The target is an ArsR family transcriptional regulator from Streptomyces: MKFTIIAMGSNVDEKREALFEKLKSKGVSSERRQYLRRVAVVGASPEIIKWLRTEMKKEMSVQDIADLFGITRQGVYHHIKSDASQLDQGDRADLKELRPFTVPAHQQQCSLYNYITAHMKFALNPDPSSFTAVRWRELRNWWATLDEGEIIVHDPDQPGNDLAQCGGWRLEARVPADGDLIVRPHAKPTAQQRKVFTRKVIDEALKRDAE

The starting design is a 67-residue minibinder: SLEAYYRLFLSQLDEMEQWHLSNARAELGERDPGAFRRREAAIRAMFEEMRREKRAKYERERRRRAQ

This is the structural model for those sequences.
């Protein structure tokens, strides 16, 4: 039997209401369902997701938690892993806004830019298991190449070199104003940029991995 | 408005915190007052952290819109 073509539209609100009907049919109290409606308004956090996984274990799957917040299952797992952070991550920032430089697209086509991006992702969620074993090993190997006396500099006029054949990148000797940054910013760095691009992120990660 | 959304989120956090505290008191308040006080402190710390995070996000967005 063939069904008539159904115009399928679904949104976060429809999935959320279906979830609440499912919870009601499973005997979840109206008080608990009201609490979960407030949770949906507030949004995902590691603490609330941990509570749901513990106290609502029989009633809610990971997909149900994802539907509650209007995110993916992968998004739920990322929040769970953020509980293991060694850094004060406060608010998550868009990676674009976090970068202390503006890089033309052609100068992003290099391993160095990918390693800087991987470093940023680790600094915001310092959980090695969020990387594949290969990518984690590559990030650690790259960190080992960073000389404490040098700093990475982006300059759009820099010709290609052994550091980055795409151009735009060079190493310079550190000056006192660089502090413990691993990348020299184009403008005065924000507090979050200072936390992300510090050698402390590298040192703590390598110390934890050796233990 | 941005401020109205922020106040809504804070009011929801307040209600959620009270829900957790009320449940903890009902479960532990008479049976194990020491356990209740530890659980109460953990609940308040959790919600204070969420308030701090939301305030920082609000202030950052407010500055962005002012540019």
């Amino acid at each position: 039997m063939k069904f008539t073509i159904i115009a399928m539209g679904s949104n976060v609100d429809e999935k959320r209401e279906a979830l609440f009907e499912k919870l009601k049919s499973k005997g979840v109290s109206s008080e608990r369902r009201q609490y979960l409606r407030r949770v949906a308004v507030v949004g995902a956090s590691p603490e609330i997701i941990k509570w749901l996984r513990t106290e609502m274990k029989k009633e809610m799957s990971v997909q149900d938690i994802a539907d509650l917040f209007g995110i993916t299952r992968q998004g739920v797992y990322h929040h769970i892993k953020s509980d293991a952070s060694q850094l004060d991550q406060g608010d998550r920032a868009d990676l674009k806004e976090l970068r202390p430089f503006t890089v033309p697209a052609h100068q992003q086509q290099c391993s160095l830019y990918n390693y800087i991006t991987a470093h940023m992702k680790f600094a915001l969620n310092p959980d090695p298991s969020s990387f594949t074993a290969v990518r984690w090993r590559e990030l650690r190997n790259w960190w080992a190449t960073l000389d404490e006396g040098e700093i990475i500099v982006h300059d759009p006029d820099q010709p290609g070199n052994d550091l980055a054949q795409c151009g735009g990148w060079r190493l310079e000797a550190r000056v006192p104003a660089d502090g413990d940054l691993i990348v020299r910013p184009h403008a005065k760095p924000t507090a979050q940029q200072r936390k992300v691009f510090t050698r402390k992120v590298i040192d703590e990660a390598l110390k934890r991995d050796a233990e | 408005s941005l401020e109205a959304y922020y106040r809504l989120f804070l009011s929801q956090l307040d209600e959620m915190e009270q829900w957790h505290l009320s449940n903890a008191r009902a479960e532990l308040g008479e049976r194990d007052p020491g356990a209740f006080r530890r659980r109460e402190a953990a609940i308040r710390a959790m919600f204070e952290e969420m308030r701090r995070e939301k305030r920082a996000k609000y202030e950052r967005e407010r500055r962005r819109r002012a540019q």

The site is a mostly helical stretch of the target, where Tyr35, Val39, Val41, Val42, Ile48 and Trp51 offer largely nonpolar surface alongside charged Glu31, Arg32, Arg38 and Glu47. The binder's first helix covers most of it, while the second meets target Glu47 and Ile48. All structures and binding effects described here are computed, not measured.

## Candidate 1: position 53

Alanine in place of Glu53 leaves predicted binding about the same. Neither side chain makes steady contact with the target from this spot on the second helix. The starting design remains the running best.

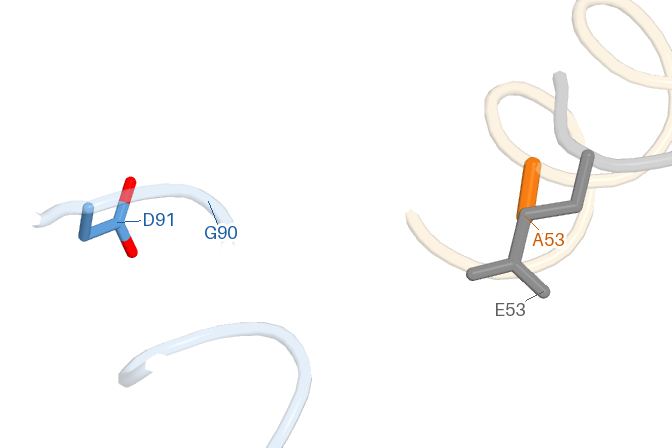
Alanine (orange) in place of Glu53 (gray), with target Gly90 and Asp91 (blue). Here and below, any dashes link polar atoms that lie close in one sampled model; the text follows the consensus of the predictions, so the two can differ.

## Candidate 2: position 20

With methionine in place of His20, predicted binding is far weaker. The histidine, on the first helix, hydrogen-bonds to target Tyr35 and lies against both Tyr35 and Trp51. Methionine lacks its ring and polar nitrogens, a plausible cause, though the variant cannot be placed reliably on the target.

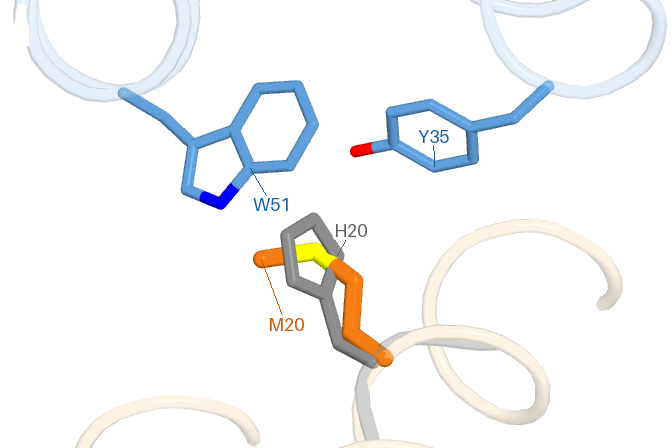
Methionine in place of His20, overlaid on the earlier pose with target Tyr35 and Trp51.

## Candidate 3: position 20

Aspartate in place of His20 is predicted to be very harmful, and no dependable bound structure emerges. Aspartate can accept hydrogen bonds, but it is short and charged, so polarity alone seems insufficient beside the target's two aromatic rings.

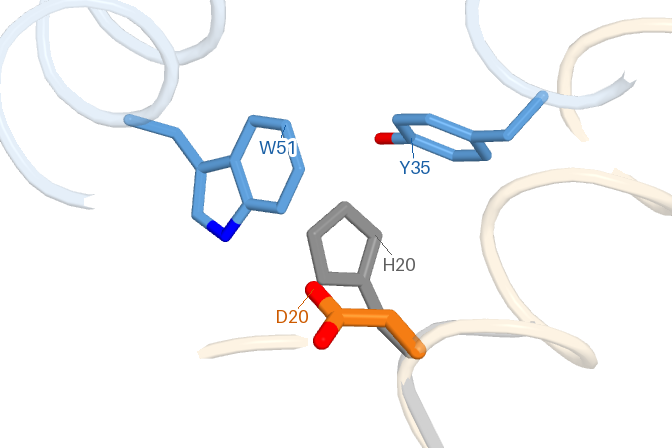
Aspartate in place of His20, overlaid on the earlier pose with target Tyr35 and Trp51.

## Candidate 4: position 49

Arginine in place of Glu49 makes predicted binding stronger. The glutamate, on the second helix, only grazes target Glu47, whereas arginine rests against it and forms a salt bridge. Turning a like charge into an opposite one probably explains the gain. This becomes the running best.

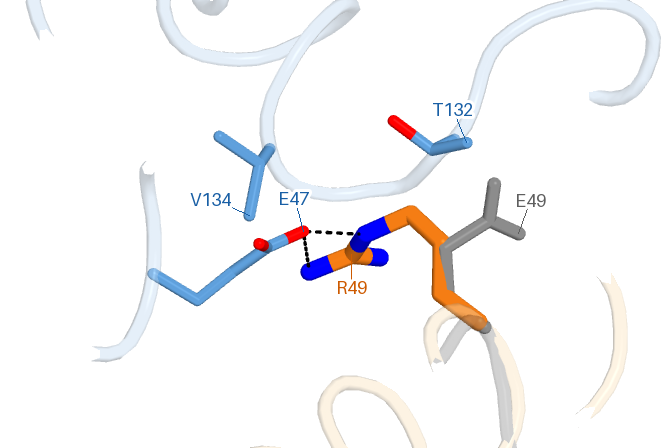
Arginine in place of Glu49, with the old binder overlaid on the new pose beside target Glu47, Thr132 and Val134.

## Candidate 5: position 20

Valine in place of His20 gives much weaker predicted binding, with no trustworthy placement on the target. Short, branched valine cannot supply the hydrogen bond to target Tyr35 and probably covers less of Trp51.

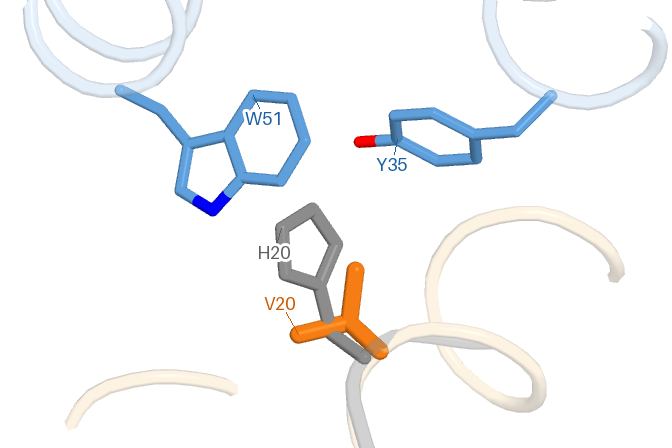
Valine in place of His20, overlaid on the earlier pose with target Tyr35 and Trp51.

## Candidate 6: position 19

Tyrosine in place of Trp19 is predicted to be helpful. The tryptophan, on the first helix, touches target Glu31, Arg32, Tyr35 and Trp51 and hydrogen-bonds to Glu31. Tyrosine keeps most of that packing but bonds to Arg32 instead, so its smaller ring and hydroxyl may suit this partly charged patch better. Binder Arg49 loses its packing against target Glu47 but keeps the salt bridge. The edit joins the running best.

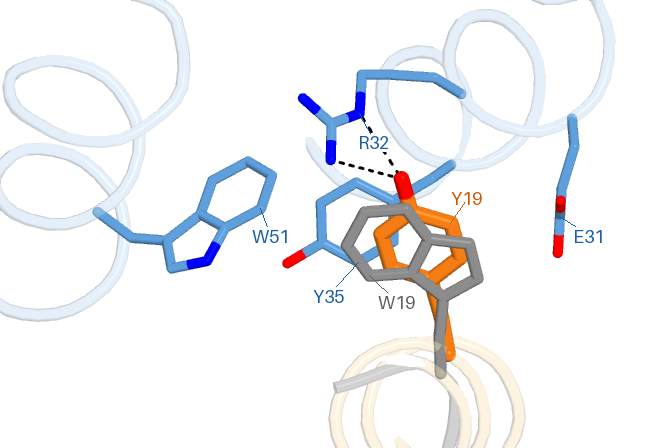
Tyrosine in place of Trp19, with target Glu31, Arg32, Tyr35 and Trp51.

## Candidate 7: position 49

With tyrosine in place of Arg49, predicted binding is far weaker. Neutral tyrosine cannot form the salt bridge to target Glu47, but its bulky ring may also fit poorly. Without a reliable bound structure, the cause stays open.

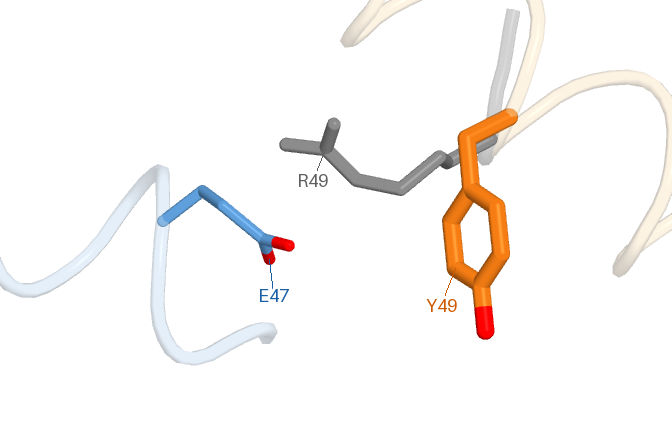
Tyrosine in place of Arg49, overlaid on the earlier pose with target Glu47.

## Candidate 8: position 46

Glutamine in place of Met46 is predicted to be harmful. Both touch target Glu47 from the second helix, though the binder shifts. The contacts do not explain the loss; methionine's less polar tip may simply sit better here.

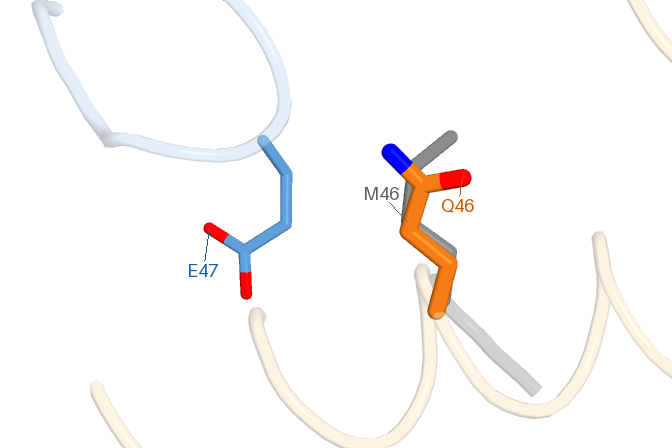
Glutamine in place of Met46, with target Glu47.

## Candidate 9: position 19

Methionine in place of Tyr19 makes predicted binding much weaker and leaves the binder's placement uncertain. Tyrosine and tryptophan both bring a ring to target Tyr35 and Trp51, plus a hydrogen bond nearby. Methionine probably reproduces neither feature.

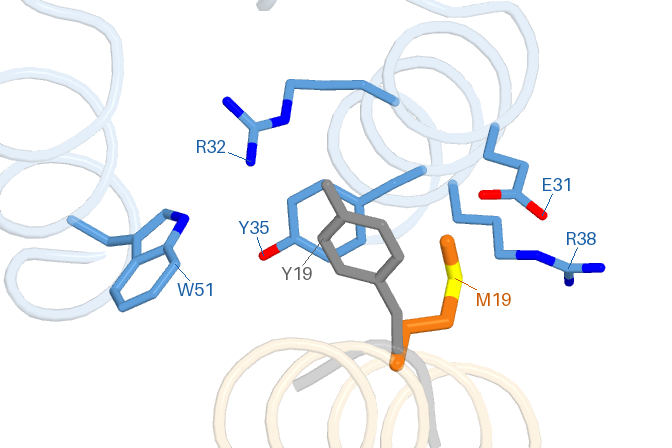
Methionine in place of Tyr19, with target Glu31, Arg32, Tyr35, Arg38 and Trp51.

## Candidate 10: position 20

Methionine in place of His20, now alongside binder Tyr19 and Arg49, is again predicted to be very harmful. No convincing complex forms in the model, suggesting that those two gains cannot make up for histidine's contacts with target Tyr35 and Trp51.

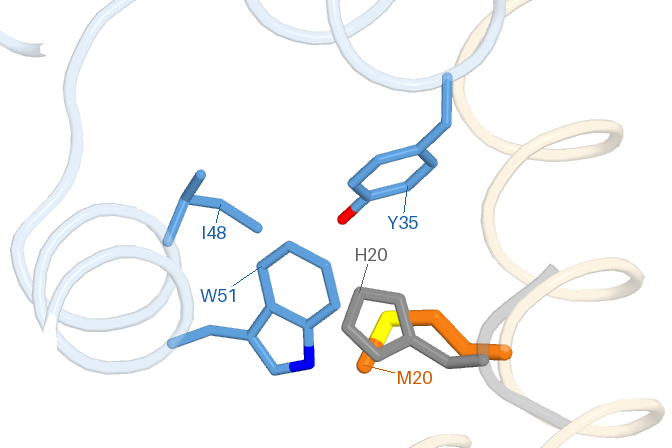
Methionine in place of His20, overlaid on the earlier pose with target Tyr35, Ile48 and Trp51.

## Candidate 11: positions 15, 23 and 54

Lysine in place of Glu15, threonine in place of Asn23 and arginine in place of Lys54 together leave predicted binding essentially unchanged. On the first helix, Lys15 still touches target Arg38 but brings a like charge close, and Thr23 loses a faint contact with target Arg32. On the second, Arg54 hydrogen-bonds to the backbone of target Val42, a residue the lysine only brushes. Gains and losses may cancel, and none of the edits is kept.

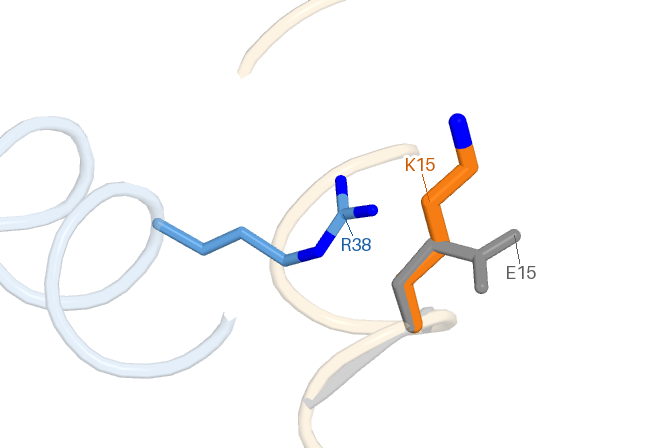
Lysine in place of Glu15, with the old binder overlaid on the new pose beside target Arg38.

## Candidate 12: position 5

Glutamine in place of Tyr5 is predicted to be harmless, though no better. The binder shifts, but neither residue steadily engages the target from this early turn of the first helix. Tyr5 stays.

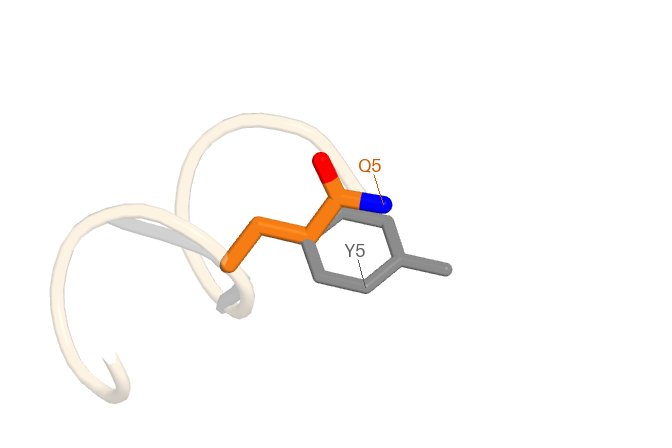
Glutamine in place of Tyr5, with the old binder overlaid on the new pose and no target residue near enough to draw.

## Candidate 13: positions 9, 23 and 49

With isoleucine in place of Phe9, serine in place of Asn23 and proline in place of Arg49, predicted binding is stronger. On the first helix, Phe9 touches target Val42 in the running best, whereas Ile9 meets Val41. Ser23 gives up a marginal contact with target Arg32, and Pro49 scarcely reaches target Glu47, so the salt bridge disappears.

The binder also shifts: its Met46 gains target Ile48 and its Met50 gains Glu47, while its Tyr19 leaves Trp51. The new packing may outweigh the losses, but no single edit can be credited. All three enter the running best.

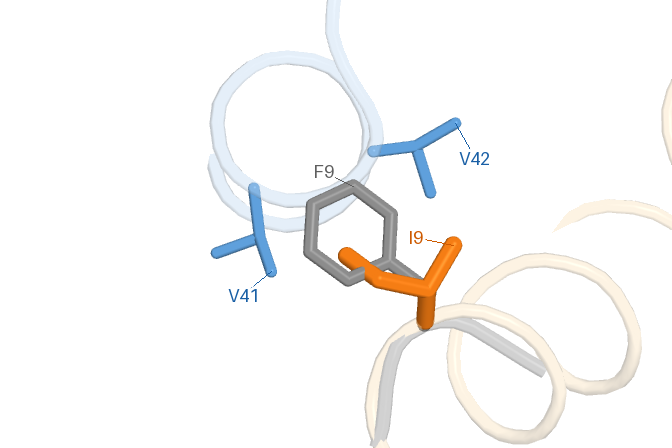
Isoleucine in place of Phe9, with the old binder overlaid on the new pose beside target Val41 and Val42.

## Candidate 14: positions 12, 13 and 50

Histidine in place of Gln12, phenylalanine in place of Leu13 and isoleucine in place of Met50 are together predicted to be very harmful. In the running best, Gln12 hydrogen-bonds to target Arg38, Leu13 sits against target Val42, and Met50 spans target Glu47 and Ile48. Rings and branching may crowd these contacts, but the variant has no reliable placement and the effects cannot be separated.

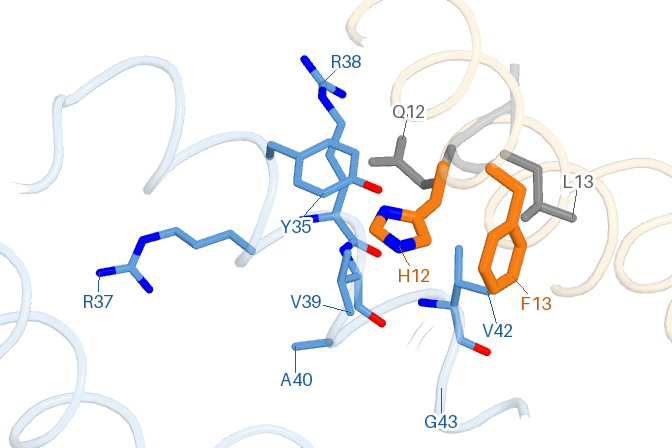
Histidine in place of Gln12 and phenylalanine in place of Leu13, overlaid on the earlier pose with target residues including Tyr35, Arg38 and Val42.

## Candidate 15: position 46

Isoleucine in place of Met46 makes predicted binding weaker. It retains contact with target Glu47 but not Ile48. As the binder shifts, its Ile9 and Tyr19 lose packing against target Val41 and Arg32, respectively. Taken with the glutamine result, this suggests that both reach and nonpolar character matter.

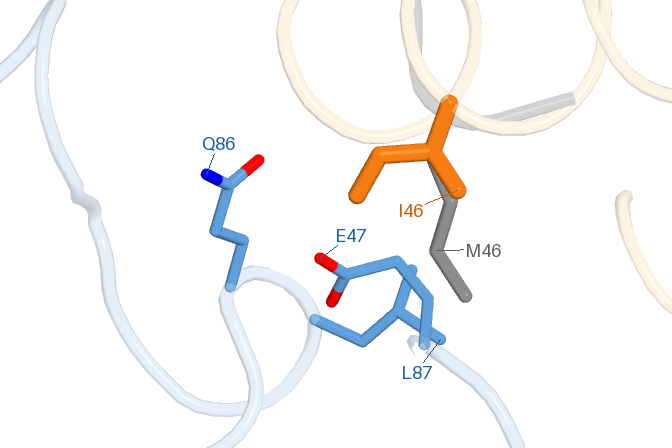
Isoleucine in place of Met46, with the old binder overlaid on the new pose beside target Glu47, Gln86 and Leu87.

## Candidate 16: positions 12, 13 and 47

Glutamate in place of Gln12, valine in place of Leu13 and isoleucine in place of Phe47 give weaker predicted binding. Glu12 forms a salt bridge with target Arg38 but loses glutamine's packing against Arg38 and Val41. Val13 still meets target Val42, while Ile47, on the second helix, loses a glancing contact with target Tyr35. Binder Met16, Met46 and Met50 part from target Arg38, Ile48 and Glu47, respectively. The salt bridge apparently cannot repay the lost packing.

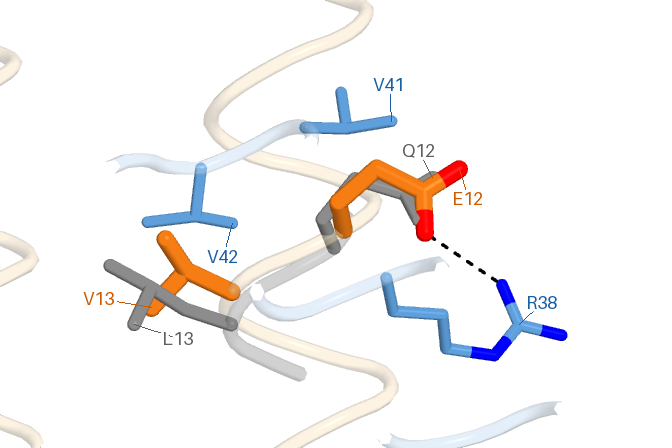
Glutamate in place of Gln12 and valine in place of Leu13, with target Arg38, Val41 and Val42.

## What this target wants

Candidate 13 is the best overall, with far stronger predicted binding than the start and a confidently modelled interface. It carries Ile9, Tyr19, Ser23 and Pro49: SLEAYYRLILSQLDEMEQYHLSSARAELGERDPGAFRRREAAIRAMFEPMRREKRAKYERERRRRAQ

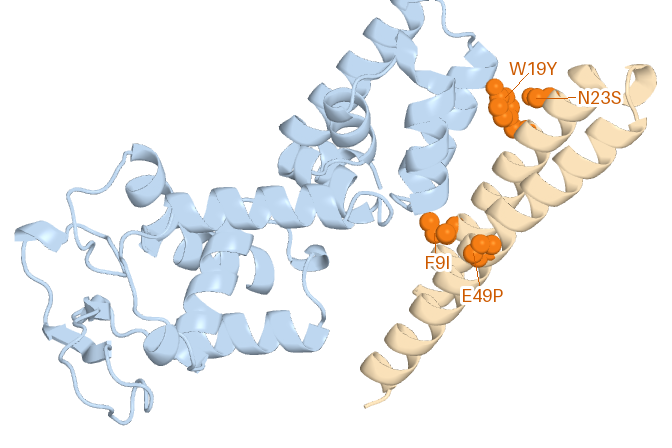
The final complex, with the target pale blue, the binder pale orange and side chains that differ from the start as orange spheres.

On the binder's first helix, the predictions favor histidine at position 20, against target Tyr35 and Trp51, and a hydrogen-bonding aromatic at 19, preferably tyrosine reaching target Arg32. Nonpolar Ile9, Leu13 and Met16 cover the target's valines, while Gln12 and Glu15 meet its Arg38. These five roles are less certain, since Met16 is never edited and the others change only in groups.

On the second helix, the predictions favor long, flexible, nonpolar side chains over target Glu47 and Ile48: methionine at 46 and, more tentatively, at 50. Binder Lys54 adds a hydrogen bond to the backbone of target Val42. A salt bridge from position 49 appears helpful in one setting, but the best design does without it.

The predictions argue against methionine, aspartate or valine at 20, methionine at 19, glutamine or isoleucine at 46, and tyrosine at 49. They also suggest caution about trading broad packing for a single charge pair.